User: A phenylalanine sits on a helix of my target, an SRPBCC family protein from Actinomycetota, with leucines and an arginine nearby. How does my 93-residue minibinder meet this site?

Target sequence: MAAAYSISRTDILDAPAAAIFAHLEDFHAWENWSPWEQVDPDMERRYSGAERGVGARYEWSGDTKAGSGSMEIVDAAAGRQVVIDLRFTKPIKGINPTTFTLTPLGPDSTEVTWHMTGRRGPFLRALSRLIKMDKILGEQFERGLASLGRAARTGPAPGQP

Starting binder: SDDDEDDEAREEAEEPFIDALLDLAESGSTDPAAIRRAIEEMDRLIEKHGLDPESMANLLAIVALSPKVPEPIRAALEPEAERLEARARRLRQ

Computed backbone of the complex, before any changes:
Amino acid sequence: MAAAYSISRTDILDAPAAAIFAHLEDFHAWENWSPWEQVDPDMERRYSGAERGVGARYEWSGDTKAGSGSMEIVDAAAGRQVVIDLRFTKPIKGINPTTFTLTPLGPDSTEVTWHMTGRRGPFLRALSRLIKMDKILGEQFERGLASLGRAARTGPAPGQP
Amino acid sequence: SDDDEDDEAREEAEEPFIDALLDLAESGSTDPAAIRRAIEEMDRLIEKHGLDPESMANLLAIVALSPKVPEPIRAALEPEAERLEARARRLRQ
Repeated sequence: MAAAYSISRTDILDAPAAAIFAHLEDFHAWENWSPWEQVDPDMERRYSGAERGVGARYEWSGDTKAGSGSMEIVDAAAGRQVVIDLRFTKPIKGINPTTFTLTPLGPDSTEVTWHMTGRRGPFLRALSRLIKMDKILGEQFERGLASLGRAARTGPAPGQP
Repeated sequence: SDDDEDDEAREEAEEPFIDALLDLAESGSTDPAAIRRAIEEMDRLIEKHGLDPESMANLLAIVALSPKVPEPIRAALEPEAERLEARARRLRQ
């Protein structure tokens, strides 16, 4: 029997909410901050649907470690929230609704919460006896939020010569 | 609906294999004969329950990545995962 789970991390980013929202609503910009972009440098990435915002779609297909899946923005409120339908297809199928919530604290300061939910099937529940998956994912969320803040503030291109 | 019910049935059929795999991983065994018997049992469960070799290879590979699993077990799981994945690749051609 699958069990529901939730992972949530919050950080205060030194950037305007509009700039952070712009990086979240455009999957092409995720290369500038996402902790997951280094897993398989050769993975196939496909962008479709809307260029940004609701209806934007991103698919990836990598090796066994990177897996395969998709993301689609299904709801958005400018400068406040992005809701993503995240789905994994390989190595293990999963549906992981994901929400970024932005609360402006000032013109250059924004509280951002990265919240993901899902269900654990028998393998993932059993595997939790060996691997602290919630801690690992939560630490990835924390690193990703820090990178998002940096990208939204100045946006130096990764890989500058 | 129908897709959710198919997923639940597939997960239920996979449980005996998952149990065998995690029991081996948690056993801490360094005995090559015991490890071989566990792998043979996992192979039998794939056949008995009609499990997808690629899906099962993925589970083996994930467990083999854990540093908490003793090296003799990891060393046995890696080639088994590769064998199952190679078989799955041939079936999809």

Model: Every structure and binding outcome here is computed, and none is measured. The phenylalanine is target Phe123, which lies against Ile18 and Leu22 from the binder's first helix and Leu59, Ile62 and Val63 from its third. Around this nonpolar patch, binder Glu26 forms a salt bridge with target Arg129, and binder Glu54 forms one with target Lys90. I will compare each variant with the parent sequence, meaning the best design up to that point.

User: What does E26D do in the binder's first helix?

Model: Predicted affinity decreases. Binder Glu26 pairs with target Arg129, whereas the aspartate variant has no reliable placement on the target. Aspartate keeps the negative charge but is one methylene shorter, which suggests that reach matters here.

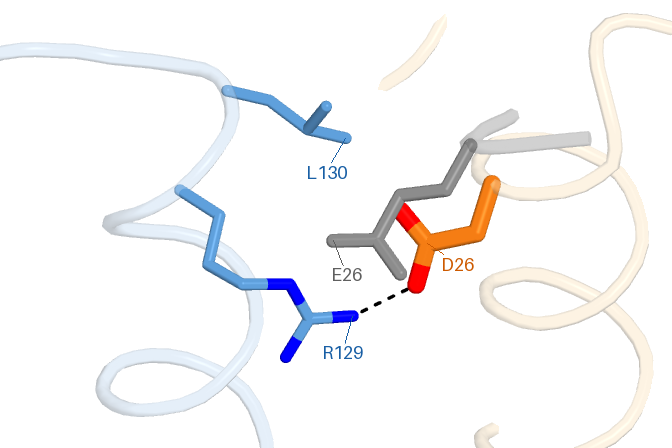
Close-up of E26D, with the old side chain in gray, the new one in orange, and target Arg129 and Leu130 in blue. Here and below, any dashes link polar atoms that lie close in one sampled model; only those that persist from model to model count as bonds in the text.

User: And E26W at the same position?

Model: The calculation disfavors it. Tryptophan replaces the carboxylate facing target Arg129 with a large, neutral ring system, and the binding arrangement becomes uncertain. Aromatic rings can stack against arginine, but that possibility does not seem to make up for the salt bridge.

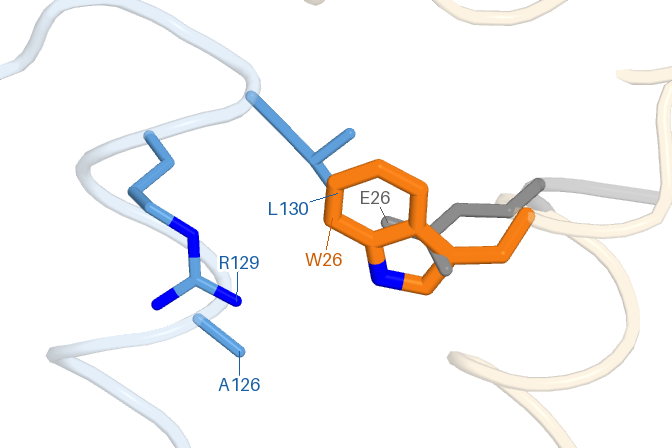
The E26W edit beside target Ala126, Arg129 and Leu130.

User: How does E26Q fare?

Model: By the model, this variant is less likely to bind, and it cannot be positioned with confidence. Glutamine has nearly the shape of glutamate but lacks the charge to pair with target Arg129. Together, the edits at binder position 26 suggest that both charge and length count, so Glu26 stays.

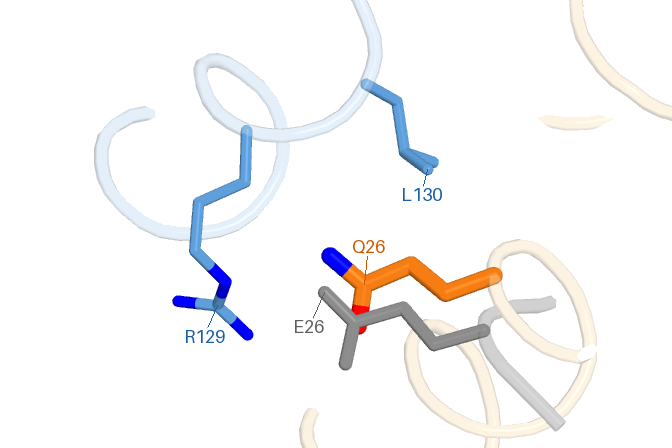
The E26Q edit with target Arg129 and Leu130.

User: What about I62Q, in the third helix?

Model: It is predicted to be harmful. Binder Ile62 nestles among target Pro91, Ile92, Phe123 and Leu127, while the glutamine variant yields no trustworthy complex. A likely reason is that an amide gives up hydrogen bonds to water on burial, and these nonpolar side chains offer none in return.

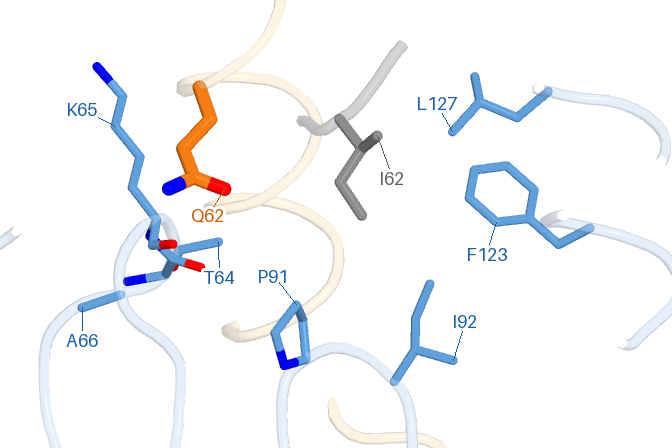
The I62Q variant laid onto the parent's pose, with target residues including Pro91, Ile92, Phe123 and Leu127.

User: What happens with N58D, a turn earlier on that helix?

Model: Predicted affinity is about unchanged. Binder Asn58 rests against target Pro91 and hydrogen bonds to its backbone. Aspartate keeps the packing but trades the hydrogen bond for a salt bridge to target Lys90, and binder Lys68 picks up a contact with target Leu130. The gains and the loss may roughly cancel, and the parent sequence keeps Asn58.

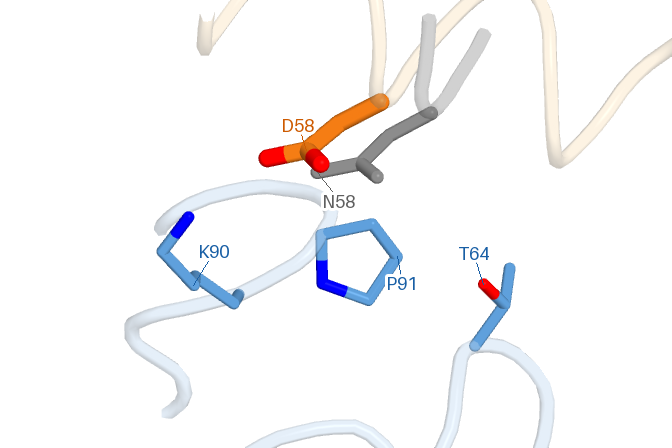
The N58D edit near target Thr64, Lys90 and Pro91.

User: Back in the first helix, how does A25Y compare?

Model: The modelled interface deteriorates. Binder Ala25 only grazes target Leu130, and with tyrosine there the prediction settles on no dependable arrangement. The ring may be too bulky for the space, though no reliable contacts are available to confirm that.

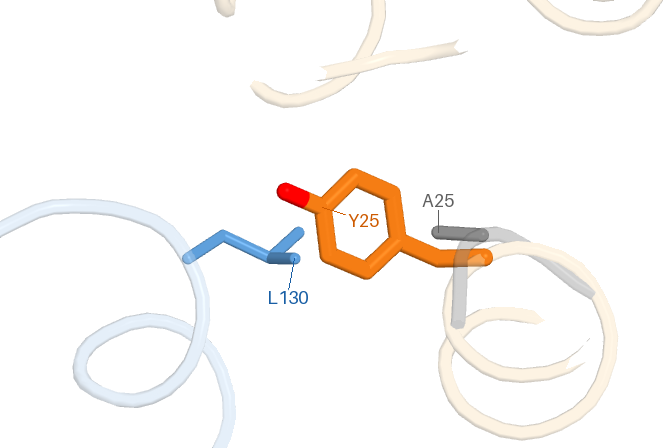
The A25Y variant overlaid on the parent's pose, beside target Leu130.

User: What is the result of L59W in the third helix?

Model: This edit is disfavored by the calculation. Binder Leu59 fits against target Ile92 and Phe123, but the tryptophan variant's position on the target is unresolved. Both side chains are hydrophobic, so the difficulty is plausibly the size and shape of the rigid indole.

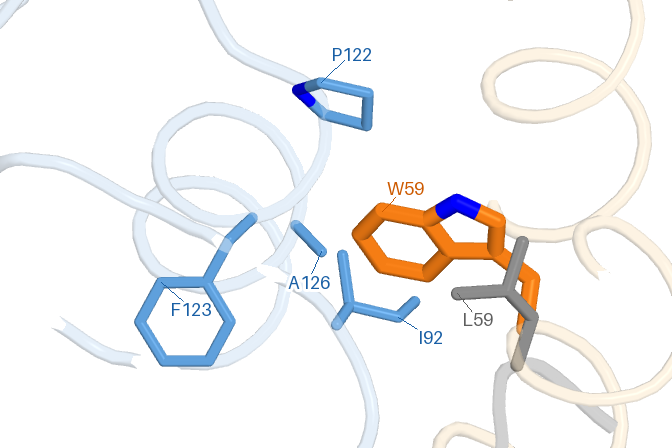
The L59W edit among target Ile92, Pro122, Phe123 and Ala126.

User: And E15R, a charge reversal in the first helix?

Model: Binding becomes less likely, by the model. Binder Glu15 makes only glancing contact with target Pro122, yet the arginine variant cannot be placed reliably. That faint contact does not explain the result.

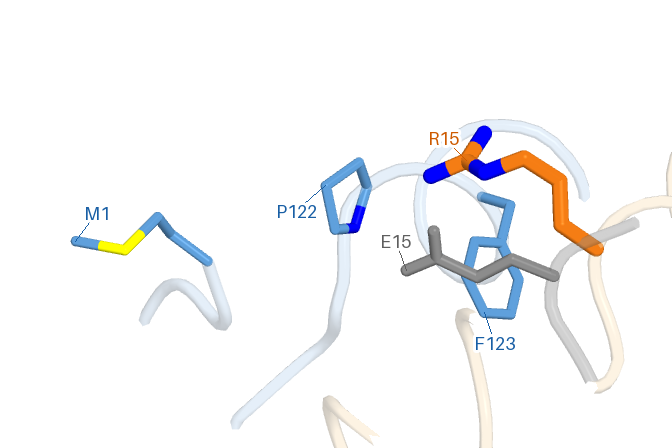
The E15R edit with target Met1, Pro122 and Phe123.

User: What does L59M do?

Model: Predicted affinity increases greatly, and this variant becomes the parent sequence. Where leucine touches both target Ile92 and Phe123, binder Met59 keeps only the contact with Phe123. Elsewhere, binder Asp23 gains a salt bridge to target Arg129. Methionine is unbranched and flexible, so it may adapt to the aromatic ring and let the first helix settle more favorably by the arginine.

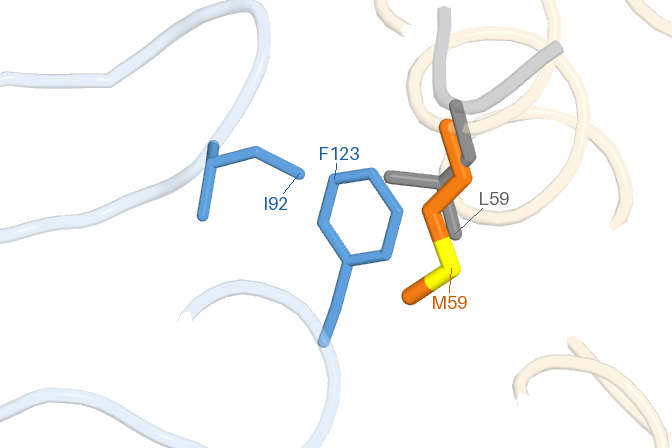
The L59M edit next to target Ile92 and Phe123.

User: With Met59 in place, what about A61N in the same helix?

Model: The edit is predicted to be harmful. Alanine and asparagine alike merely brush target Thr64. The differences lie elsewhere: binder Ala25 gains contact with target Leu130, while binder Glu54 loses its salt bridge to target Lys90. The larger side chain may shift the binder without earning a useful contact of its own, and Ala61 stays.

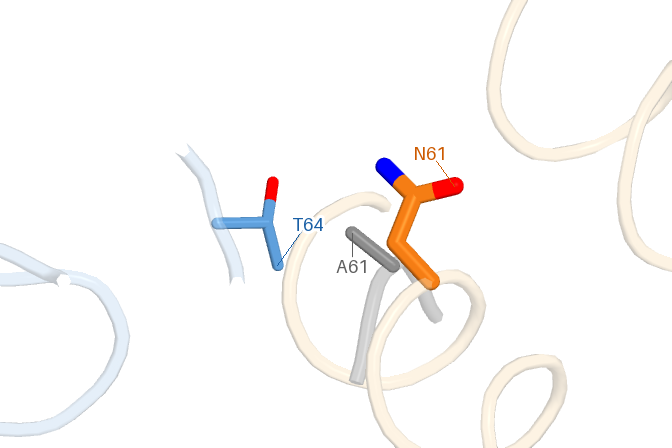
The A61N edit beside target Thr64.

User: How does M59I turn out?

Model: The calculation strongly disfavors it. Binder Met59 lies against target Phe123, and with isoleucine no credible complex emerges. Isoleucine branches right next to the backbone, which restricts how it can fit. Since methionine also outranks leucine, and leucine outranks tryptophan, this position appears to prefer a slender, flexible chain.

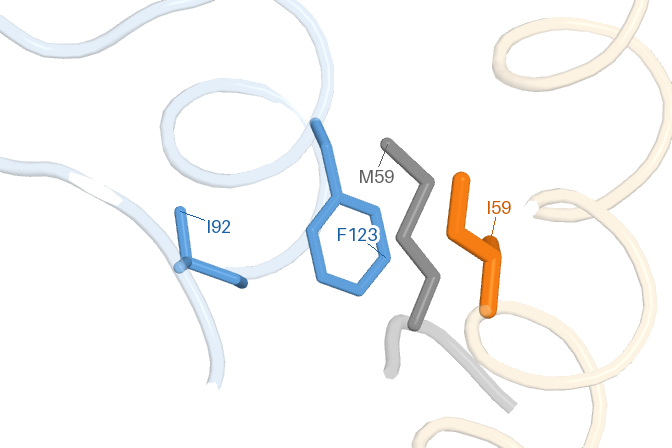
The M59I edit with target Ile92 and Phe123.

User: What about S66V, in the loop after the third helix?

Model: The modelled interface improves, so S66V joins L59M in the parent sequence. Binder Ser66 only skims target Leu130 and Ile131 in the Met59 design. Valine makes a firm contact with Ile131, and binder Ala25 comes to rest against Leu130. Replacing a small polar group with a compact hydrocarbon probably suits these aliphatic neighbors.

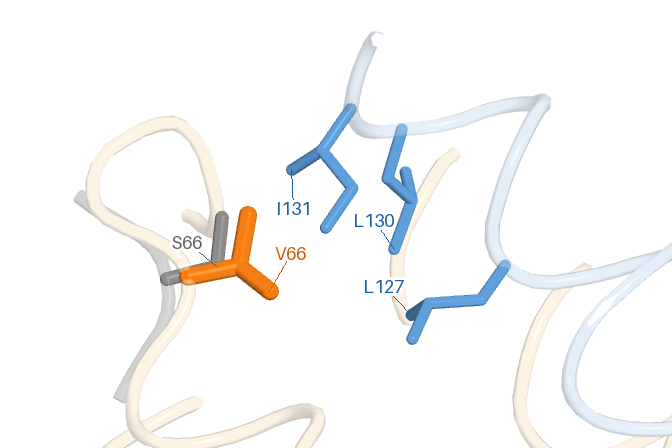
The S66V edit near target Leu127, Leu130 and Ile131.

User: What is the effect of L22I in the first helix?

Model: It is predicted to be harmless, with no clear benefit. In the parent sequence, binder Leu22 contacts target Phe123, Ala126, Arg129 and Leu130. Isoleucine exchanges Phe123 for target Leu127 and retains the rest. This looks like an even trade of nonpolar surface, and Leu22 is kept.

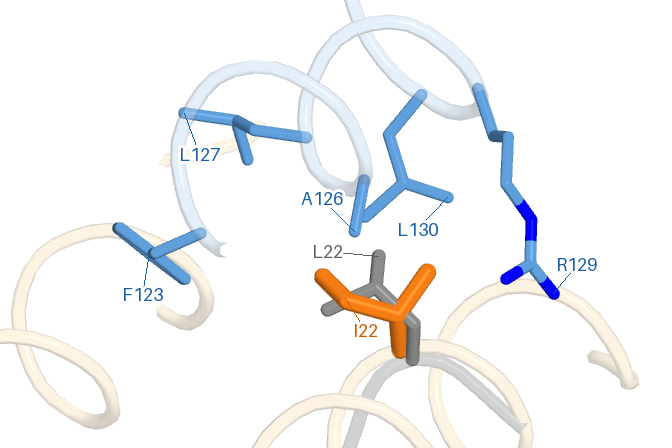
The L22I edit among target Phe123, Ala126, Leu127, Arg129 and Leu130.

User: And L65T, at the end of the third helix?

Model: Predicted affinity decreases. The binder's Leu65 leans on the target's Thr64 and Lys65, whereas threonine keeps no consistent contact with the target. It is probably too short to reach that loop, where even polar residues offer carbon atoms for a leucine to lie against.

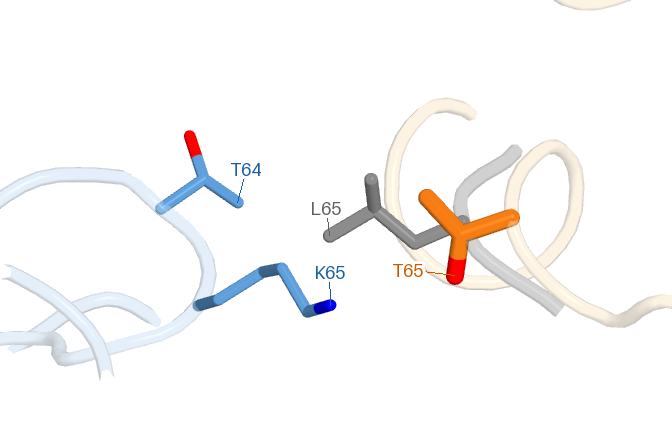
The binder's L65T edit beside target Thr64 and Lys65.

User: How does I62V compare?

Model: This variant is favored by the calculation and becomes the parent sequence. Binder Ile62 touches target Pro91, Ile92, Phe123 and Leu127, while valine retains just Pro91 and Phe123, so the contacts alone do not explain the gain. Perhaps removing one carbon relieves crowding. Unlike glutamine at this position, valine also keeps the surface nonpolar.

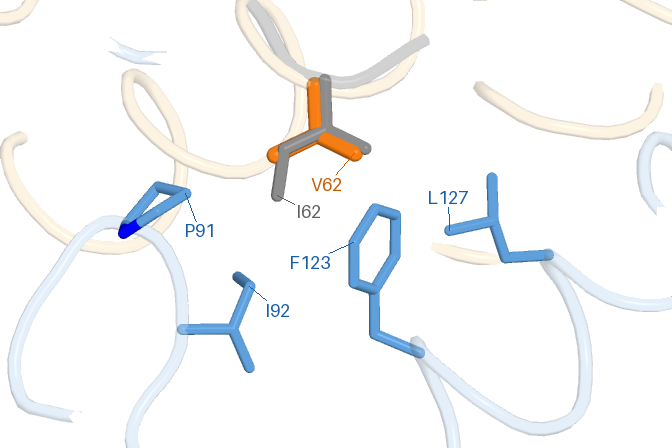
The I62V edit with target Pro91, Ile92, Phe123 and Leu127.

User: What does N58W do on that background?

Model: The modelled interface deteriorates sharply. Tryptophan lies against target Lys90 and Pro91 but lacks the hydrogen bond from binder Asn58 to the Pro91 backbone. Binder Leu65 also loses contact with target Lys65. Aspartate gives up the same hydrogen bond at no evident cost, but it is small and supplies a salt bridge. The likely trouble is therefore added bulk with no replacement polar interaction.

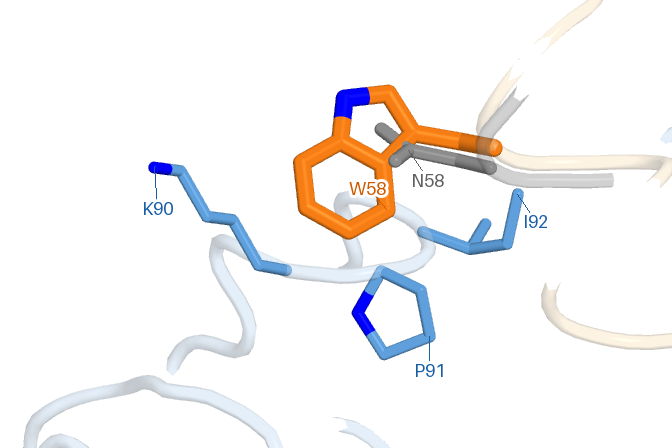
The N58W edit near target Lys90, Pro91 and Ile92.

User: What about A25E in the first helix?

Model: The model makes this variant less likely to bind. Glutamate touches target Leu130 as alanine does, and binder Val62 gains contact with target Leu127. However, binder Asp23 loses its salt bridge to target Arg129, binder Glu26 stops packing against that arginine, and binder Lys68 parts from Leu130. As with tyrosine, a larger residue here seems to disturb the surrounding fit.

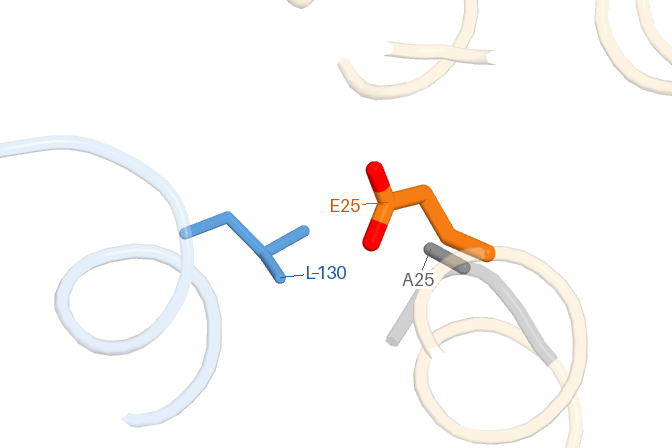
The A25E edit beside target Leu130.

User: Which design is best overall?

Model: It is the variant carrying L59M, I62V and S66V. The calculation favors it over the start by a wide margin, and its interface is predicted with confidence.

Final binder: SDDDEDDEAREEAEEPFIDALLDLAESGSTDPAAIRRAIEEMDRLIEKHGLDPESMANMLAVVALVPKVPEPIRAALEPEAERLEARARRLRQ

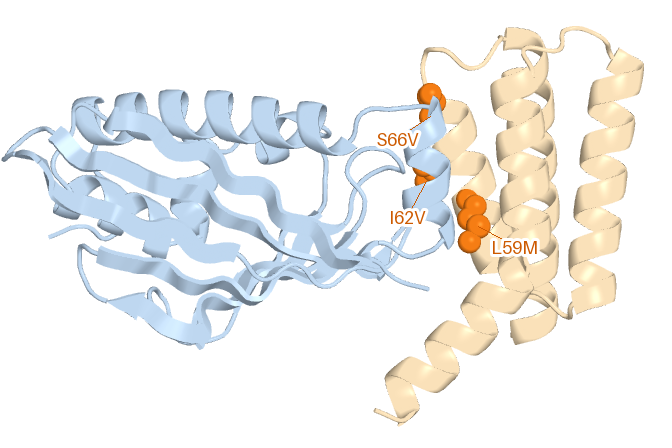
The whole final complex, with the target in pale blue, the binder in pale orange, and the side chains changed by L59M, I62V and S66V as orange spheres.

User: What does this target want from a binder?

Model: The predictions favor a closely fitted nonpolar surface around target Phe123, built from binder Ile18, Leu22, Met59, Val62 and Val63. Flexible methionine is preferred at 59 and compact valine at 62, while leucine or isoleucine serves at 22. Alongside, binder Glu11, Glu15 and Ile18 cover target Pro122.

Toward target Leu130 and Ile131, they favor a small alanine at binder position 25 and a valine at 66, with binder Lys68 also meeting Leu130. Target Arg129 is paired with binder Asp23 and Glu26, and position 26 appears to need both the length and the charge of glutamate. On the target's loops, the preference is for leucine at binder position 65, long enough to reach Thr64 and Lys65, and for asparagine or aspartate at binder position 58, beside Pro91.

The predictions argue against larger residues at binder positions 25 and 61, tryptophan at 26, 58 or 59, isoleucine at 59, glutamine at 62, threonine at 65 and arginine at 15. Overall, they favor modestly sized hydrophobic side chains at the center, with polar partners at the rim that can reach the target's charges and backbone.